Biochemist: The target is a putative pre-16S rRNA nuclease from the Bacteroidota/Chlorobiota group, with this sequence: MVSKYLGIDYGLKRVGIAVSDEGKTISFSRTTFENDSNLFDKILNICREDLISKIIIGLPVKLNSEDTHITQSVKTFSAELKDFLNKQNIFPDFFFIDERYTSSLAQSYITESVKSKKKRKNKSLTDSISAQIILQDFLDREKNLTN

The starting design is a 64-residue minibinder: DDGLTPEDRVLLKKYFLPKFNIYLYFNPDASLEEKLDYIDEHYKKYPRIRRFLRERVRKFFLSQ

A model of the two together, with the target as the first chain:
């Protein structure tokens, strides 16, 4: 039985999701969920289906008062999600990754890859690619890979 | 051992994975064969990365 890792780009309206391969070498963007009352159940389903052993959450720090507010929301989300999963007898390890630049980096990749100006402004795409980047950064650090 | 050089890993992280994941976003109903064809078409100049990514993509999406 081989576990996988889950990457999360948490936002107040939307939550980007990525999952690693079994070898924990590459990440795949999975989906973007609405941040609504069904979110925790949807994450639980992924945790069961993909045998998630680690959850990696992007943590935005030190930009402005709005970023400070979202930082607290991310910490609250993480604590509540951990409690919810533990009550369901699921105990993944939780990690934070600094995401100060992840959204800008995601947008840069999208600009290079997507020709349509309208498609470039797709917030769900940005969230999904940000989650992939967050998770990939963790995978590379854990394997002691550069960049 | 995945057969990738350090330079291959940099290219994979910085170019090929984000580009592939953008493709997945716009092609949610693409078959496994279509996903592998995308890799073949877009990564043909990078045979080690192409082989590596094909193997991981096949394994990941077949297990779904």
């Amino acid at each position: 039985m081989v576990s996988k890792y889950l990457g999360i780009d948490y936002g107040l309206k939307r939550v980007g999701i990525a999952v690693s391969d079994e070898g924990k070498t590459i990440s795949f963007s999975r989906t973007t969920f609405e941040n609504d009352s069904n979110l925790f159940d949807k994450i639980l389903n992924i945790c069961r289906e993909d045998l998630i052993s680690k959850i990696i959450i992007g943590l935005p720090v030190k930009l402005n008062s709005e970023d400070t507010h979202i930082t607290q929301s991310v910490k609250t989300f993480s604590a509540e999600l951990k409690d919810f999963l533990n009550k369901q007898n699921i105990f993944p390890d939780f990690f934070f990754i600094d995401e100060r630049y992840t959204s800008s980096l995601a947008q840069s990749y999208i600009t290079e890859s997507v020709k349509s100006k309208k498609k470039r402004k797709n917030k769900s795409l940005t969230d999904s690619i940000s989650a992939q980047i967050i998770l990939q950064d963790f995978l590379d650090r854990e394997k002691n890979l550069t960049n | 051992d995945d057969g990738l050089t350090p330079e291959d890993r940099v290219l994979l992280k910085k170019y090929f994975l984000p580009k592939f994941n953008i493709y997945l976003y716009f092609n949610p109903d693409a078959s496994l064969e279509e996903k592998l064809d995308y890799i073949d078409e877009h990564y043909k100049k990078y045979p080690r990365i192409r082989r590596f990514l094909r193997e991981r993509v096949r394994k990941f999406f077949l297990s779904q």

Where do they meet?

Structural biologist: The binder's first helix lies against a helical face of the target that includes Tyr109, Leu125, Ile129, Gln132 and Gln136, with Asp137 and Asp140 at one end. Its first and third helices both meet the target's stretch from Ile26 to Ser29. All structures here are modeled, so every effect on binding is a prediction rather than a measurement.

Biochemist: Is the L17F/V57A variant predicted to bind worse than the starting design?

Structural biologist: Yes, far worse. Binder Leu17 rests against target Ile26 and Gln136, while phenylalanine keeps only Ile26. In the third helix, alanine hardly reaches target Phe28, which Val57 covered. Either loss of packing could be responsible. The start remains our working design.

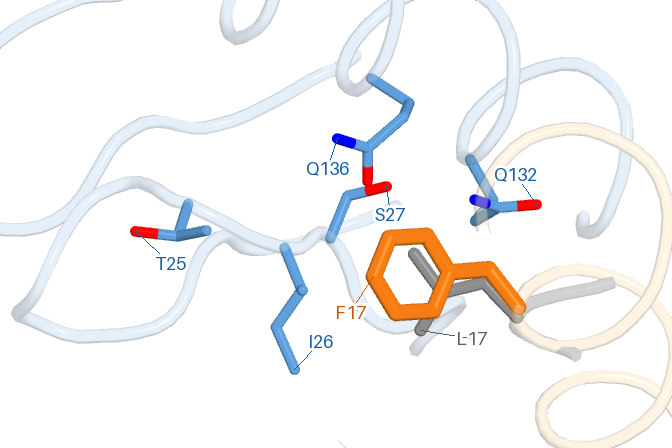
L17F near target Ile26, Gln132 and Gln136, with the old side chain gray, the new one orange and target residues blue. Only one of the repeated predictions is pictured each time, with dashes for its possible hydrogen bonds; the discussion ignores those that don't recur across predictions.

Biochemist: Does L17V/I22W lose predicted affinity?

Structural biologist: Yes, a great deal, and no reliable bound structure emerges. Binder Ile22 nestles among target Tyr109, Ile110, Ser113 and Ile129. Tryptophan may be too large there, and valine may be too short at 17.

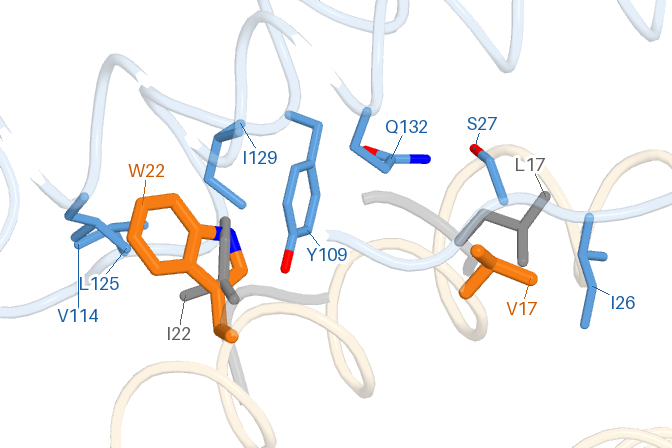
I22W and L17V with target Ile26, Tyr109, Leu125 and Ile129.

Biochemist: Is the binder expected to bind worse after L17I alone?

Structural biologist: No, it binds better in the model. Isoleucine keeps leucine's contacts with target Ile26 and Gln136 and adds Gln132. The two are equally large and hydrophobic, so branching nearer the backbone probably suits this spot. L17I enters the working design.

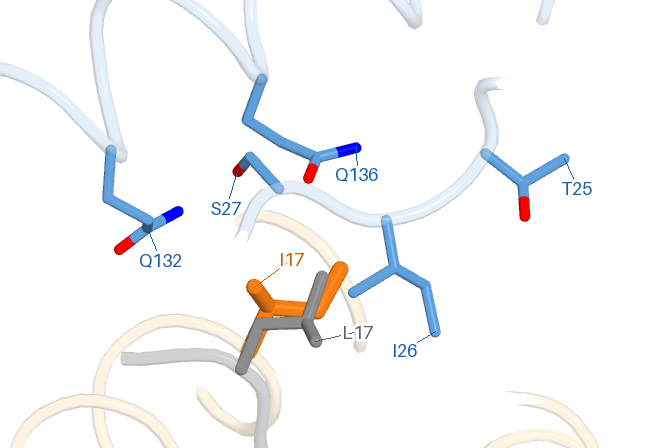
L17I beside target Ile26, Gln132 and Gln136.

Biochemist: Is I17L/F26K worse in the prediction than that working design?

Structural biologist: Yes, worse. Restoring leucine gives up target Gln132. Binder Phe26 lay against target Val114, Lys119 and Leu125, whereas lysine only grazes Ser113 and Val114. Since the reversal undoes a known gain, we can't assume the lysine is at fault.

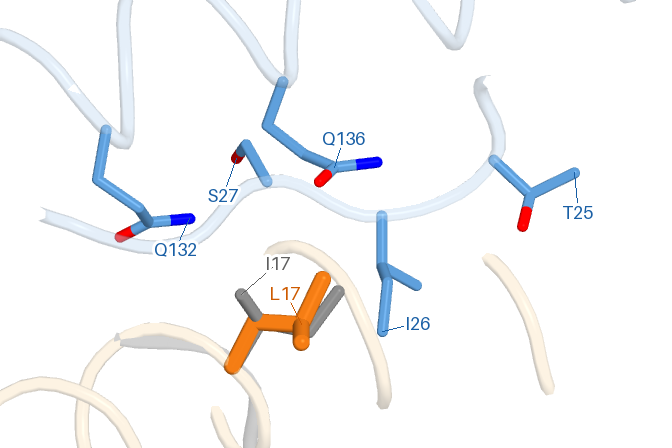
I17L beside target Ile26, Gln132 and Gln136.

Biochemist: Does Y15E cost any computed affinity?

Structural biologist: No, it is about unchanged. Binder Tyr15 has no consistent target contact, and glutamate merely brushes target Tyr109, so little seems to be at stake. The working design keeps tyrosine.

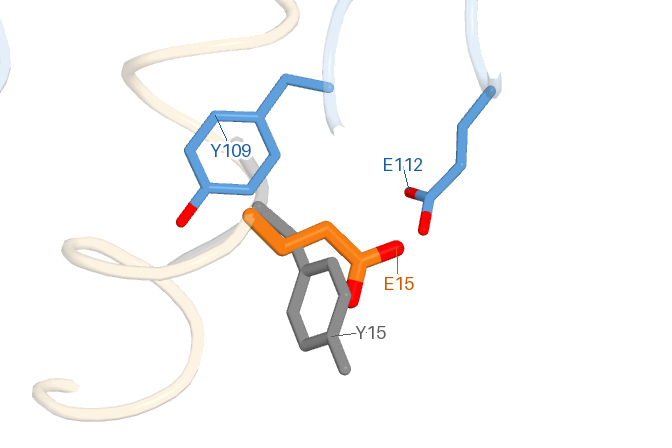
Y15E near target Tyr109 and Glu112.

Biochemist: Is modeled binding weaker after F20W/F61V?

Structural biologist: Yes, much weaker. Both binder phenylalanines lean on target Phe28. Tryptophan maintains that contact but valine falls away, and binder Ile17 loses target Gln136. The larger ring may shift the binder, or the smaller residue may leave Phe28 poorly covered.

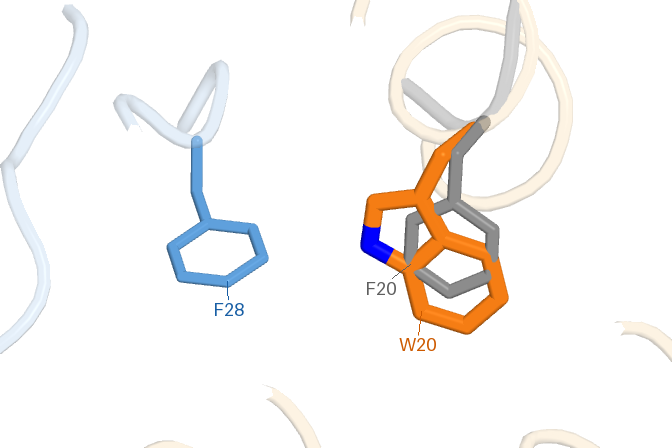
F20W next to target Phe28.

Biochemist: Is the R9W/I17S variant predicted to be worse than the working design?

Structural biologist: Yes, far worse, with no dependable placement on the target. Binder Arg9 had no stable contact to lose, while small, polar serine is unlikely to replace Ile17 against target Ile26. That makes serine a suspect, without clearing tryptophan.

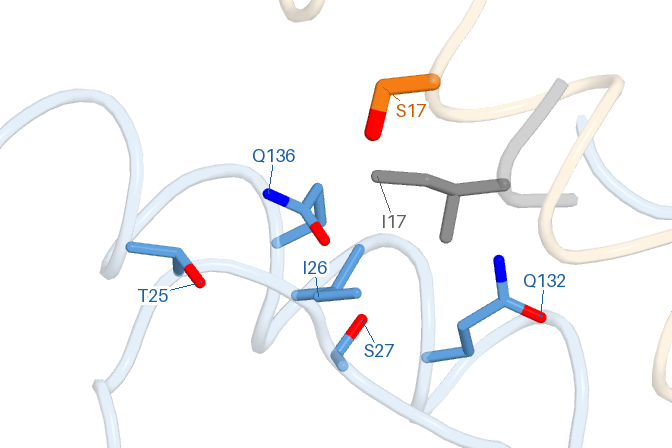
I17S with target Ile26, Gln132 and Gln136.

Biochemist: Does I22Y/Y25I/F60K reduce the expected affinity?

Structural biologist: Yes, sharply, and the binding geometry becomes uncertain. The mutations put a bulky ring in place of binder Ile22, remove the Tyr25 hydroxyl that hydrogen-bonds to target Asn122, and introduce a charge where Phe60 met target Val19, Asp21 and Phe28. Any of these could matter.

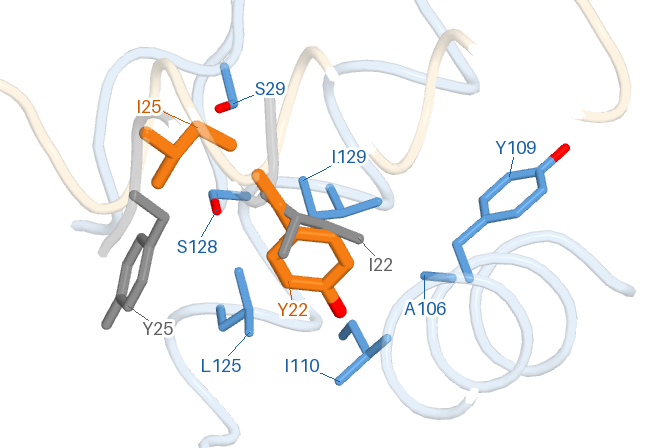
I22Y and Y25I, laid onto the earlier design's pose, with target Tyr109, Ile110, Leu125 and Ile129.

Biochemist: Is the binder worse in the model after R9F?

Structural biologist: Yes, it binds worse, although neither side chain holds a lasting target contact. Elsewhere, binder Ile17 loses target Gln132 and Gln136, and binder Lys13 loses its salt bridge to target Asp137. The effect looks indirect, and the contacts don't reveal its cause.

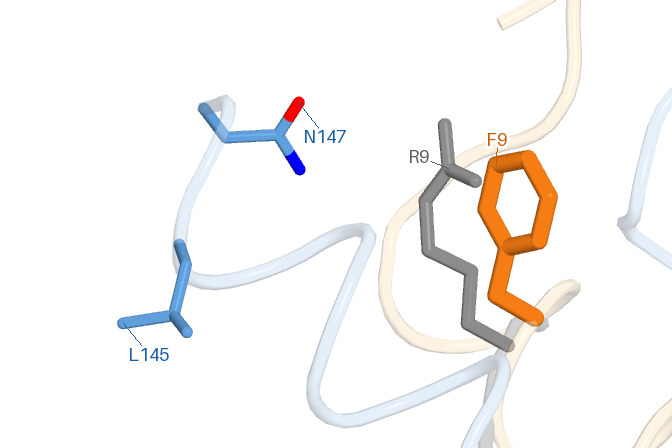
R9F near target Leu145 and Asn147.

Biochemist: Is P18K/N21Y computed to bind worse than the working design?

Structural biologist: Yes, far worse, despite new interactions. Lysine keeps proline's contact with target Tyr109 and adds a salt bridge to Glu112. Tyrosine hydrogen-bonds to target Ser29 and Ser128, but lacks the bonds binder Asn21 made to the backbone of target Ser27 and Ser29. A compact amide is well suited to a strand's exposed edge, so that loss may outweigh the gains.

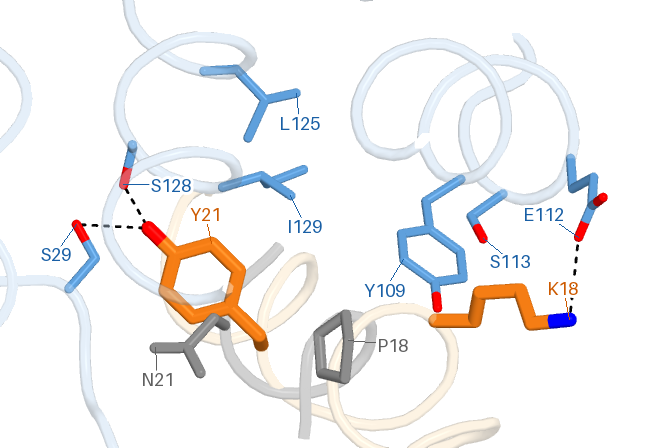
N21Y and P18K with target Ser29, Tyr109, Glu112 and Ser128.

Biochemist: Does F20L/N21R/Y25L lose predicted affinity?

Structural biologist: Yes, heavily, and the model can't settle on a complex. Binder Asn21 is again replaced by something larger, but the rings facing target Phe28 and Leu125 go too, so the blame can't be assigned.

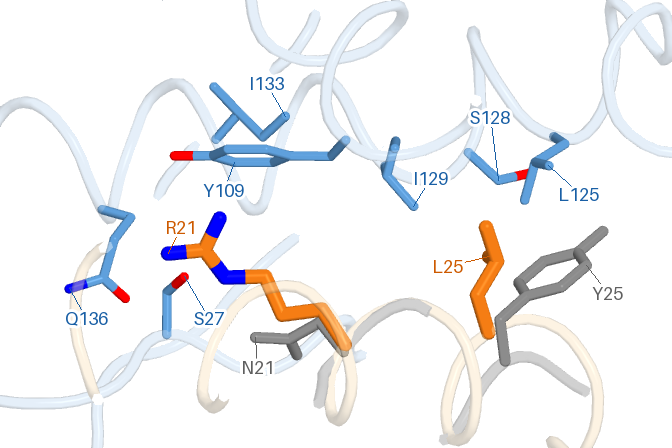
N21R and Y25L with target Ser27, Leu125, Ser128 and Ile129.

Biochemist: Is binding expected to be weaker after I17T?

Structural biologist: Yes, much weaker. Threonine only skims target Ile26, Ser27, Gln132 and Gln136. It branches like isoleucine but is shorter and polar, which suggests that binder position 17 needs hydrophobic bulk as well as the branch.

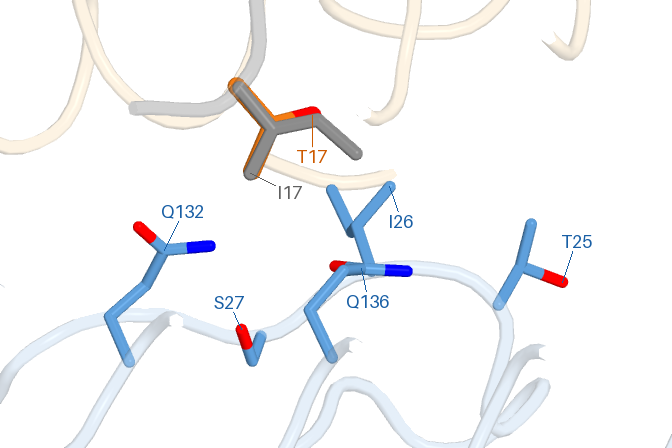
I17T beside target Ile26, Ser27, Gln132 and Gln136.

Biochemist: Is the I22R/K59H/S63D variant worse in the prediction?

Structural biologist: Yes, far worse, with no trustworthy bound arrangement. Binder Lys59 and Ser63 only just reached target Glu22 and Lys4. The likelier problem is charged arginine in the largely hydrophobic niche of binder Ile22, though this step doesn't isolate it.

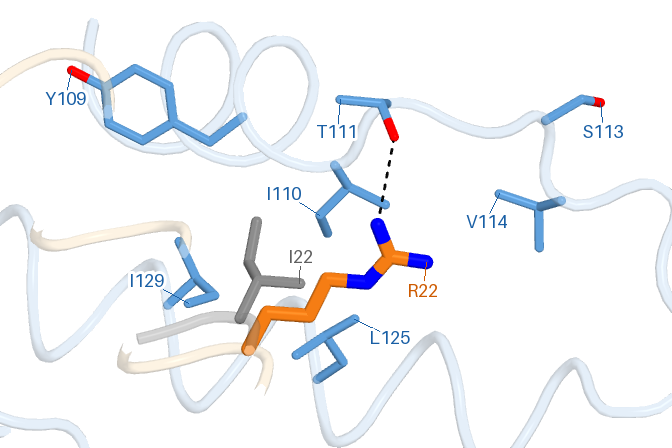
I22R with target Tyr109, Ile110, Ser113 and Ile129.

Biochemist: Does K14R/P18T/Y25W give up modeled affinity?

Structural biologist: No, it gains affinity. Binder Lys14 had a backbone hydrogen bond with target Tyr109; arginine instead forms salt bridges with Asp137 and Asp140, as binder Lys13 loses its bridge to Asp137. Threonine keeps proline's contact with target Tyr109, adds Ile133 and hydrogen-bonds to Gln132. Tryptophan gives up tyrosine's bond to target Asn122 but spreads over Ser124, Leu125 and Ser128. Binder Tyr15 also now engages target Tyr109 and Glu112. The credit can't be divided, and all three mutations join the working design.

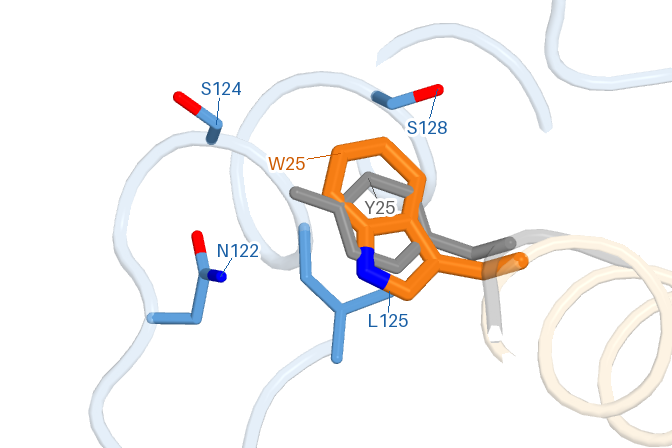
Y25W with target Asn122, Ser124, Leu125 and Ser128.

Biochemist: Is the binder predicted to bind worse than that after Y15E/L53I?

Structural biologist: No, it binds better. Glutamate stays against target Tyr109 but trades tyrosine's hydrogen bond to target Glu112 for a like charge nearby. Binder Lys19 now forms a salt bridge with Glu112, perhaps offsetting the repulsion. In the third helix, isoleucine touches target Ile26 just as leucine did. Y15E alone was neutral, but in a different design, so neither mutation can claim the gain. Both are carried forward.

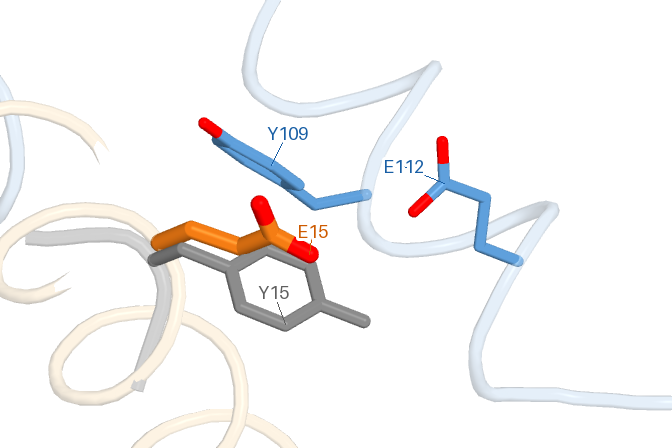
Y15E near target Tyr109 and Glu112.

Biochemist: Is F26K alone computed to be worse than the working design?

Structural biologist: No, they're comparable. The ring's contacts with target Val114, Lys119 and Leu125 give way to a hydrogen bond with the backbone of target Ser113. Binder Trp25 picks up target Lys119 and Asn122, which may compensate. The working design keeps Phe26.

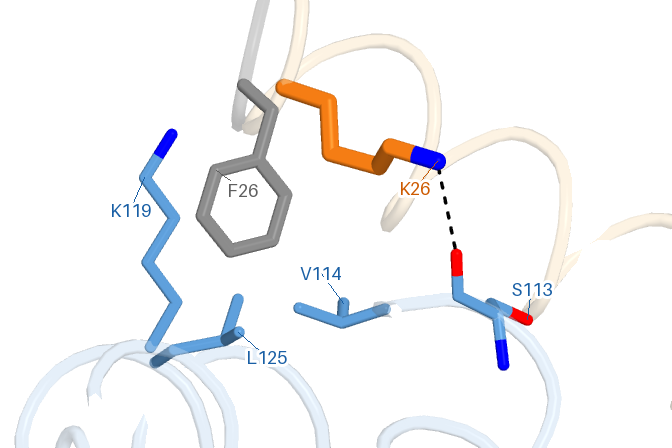
F26K with target Ser113, Val114, Lys119 and Leu125.

Biochemist: Does I17L/K44A lower the expected affinity?

Structural biologist: Yes, affinity is lost. Binder position 44 is in a loop and makes no regular target contact with either side chain. Leucine touches target Ile26 and Gln136, as isoleucine does here, but binder Arg14 loses its salt bridges to target Asp137 and Asp140, while binder Lys13 regains Asp137. Leucine may seat the helix differently, consistent with the earlier preference for isoleucine, though K44A could contribute. Neither is kept.

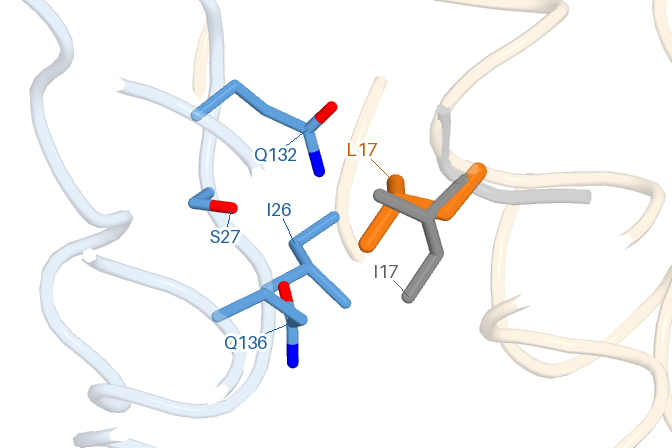
I17L beside target Ile26, Gln132 and Gln136.

Biochemist: Which design comes out best overall?

Structural biologist: The one carrying K14R/Y15E/L17I/P18T/Y25W/L53I. It is predicted to bind far better than the start, with a confidently modeled interface. Its sequence is: DDGLTPEDRVLLKREFITKFNIYLWFNPDASLEEKLDYIDEHYKKYPRIRRFIRERVRKFFLSQ

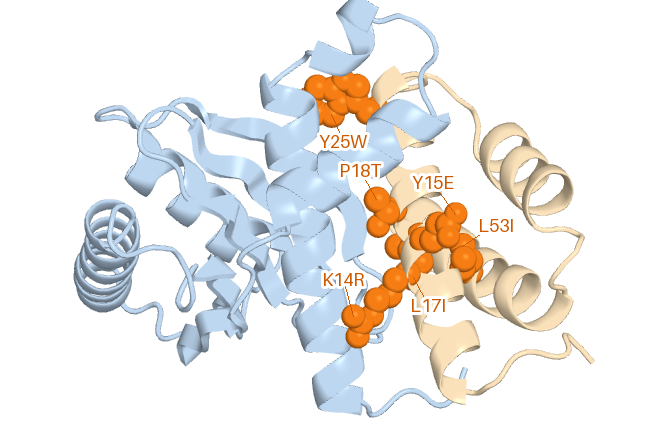
The final complex, with the target pale blue, the binder pale orange and side chains that differ from the start as orange spheres.

Biochemist: So what does this target want from a binder?

Structural biologist: The predictions favor closely fitted hydrophobic side chains along the first helix. The clearest case is isoleucine at binder position 17, against target Ile26 and Gln136. They also favor keeping Ile22 in the niche by target Tyr109 and Ile129, and Asn21 bonded to the target's strand backbone, although those two were only ever changed alongside others. From the third helix, Phe52 and Ile53 cover target Ile26, while Val57, Phe60 and Phe61 surround target Phe28.

Around that core, the favored combination has binder Arg14 facing target Asp137 and Asp140, a small hydrogen-bonding threonine at 18 near target Gln132, and a broad tryptophan at 25 over target Leu125. Binder positions 15 and 26 appear more tolerant and can take a charge.

The predictions argue against small polar residues at binder position 17 and phenylalanine at 9. More tentatively, they discourage bulky or charged replacements at 21 and 22, and smaller side chains around target Phe28, even when new polar contacts appear elsewhere.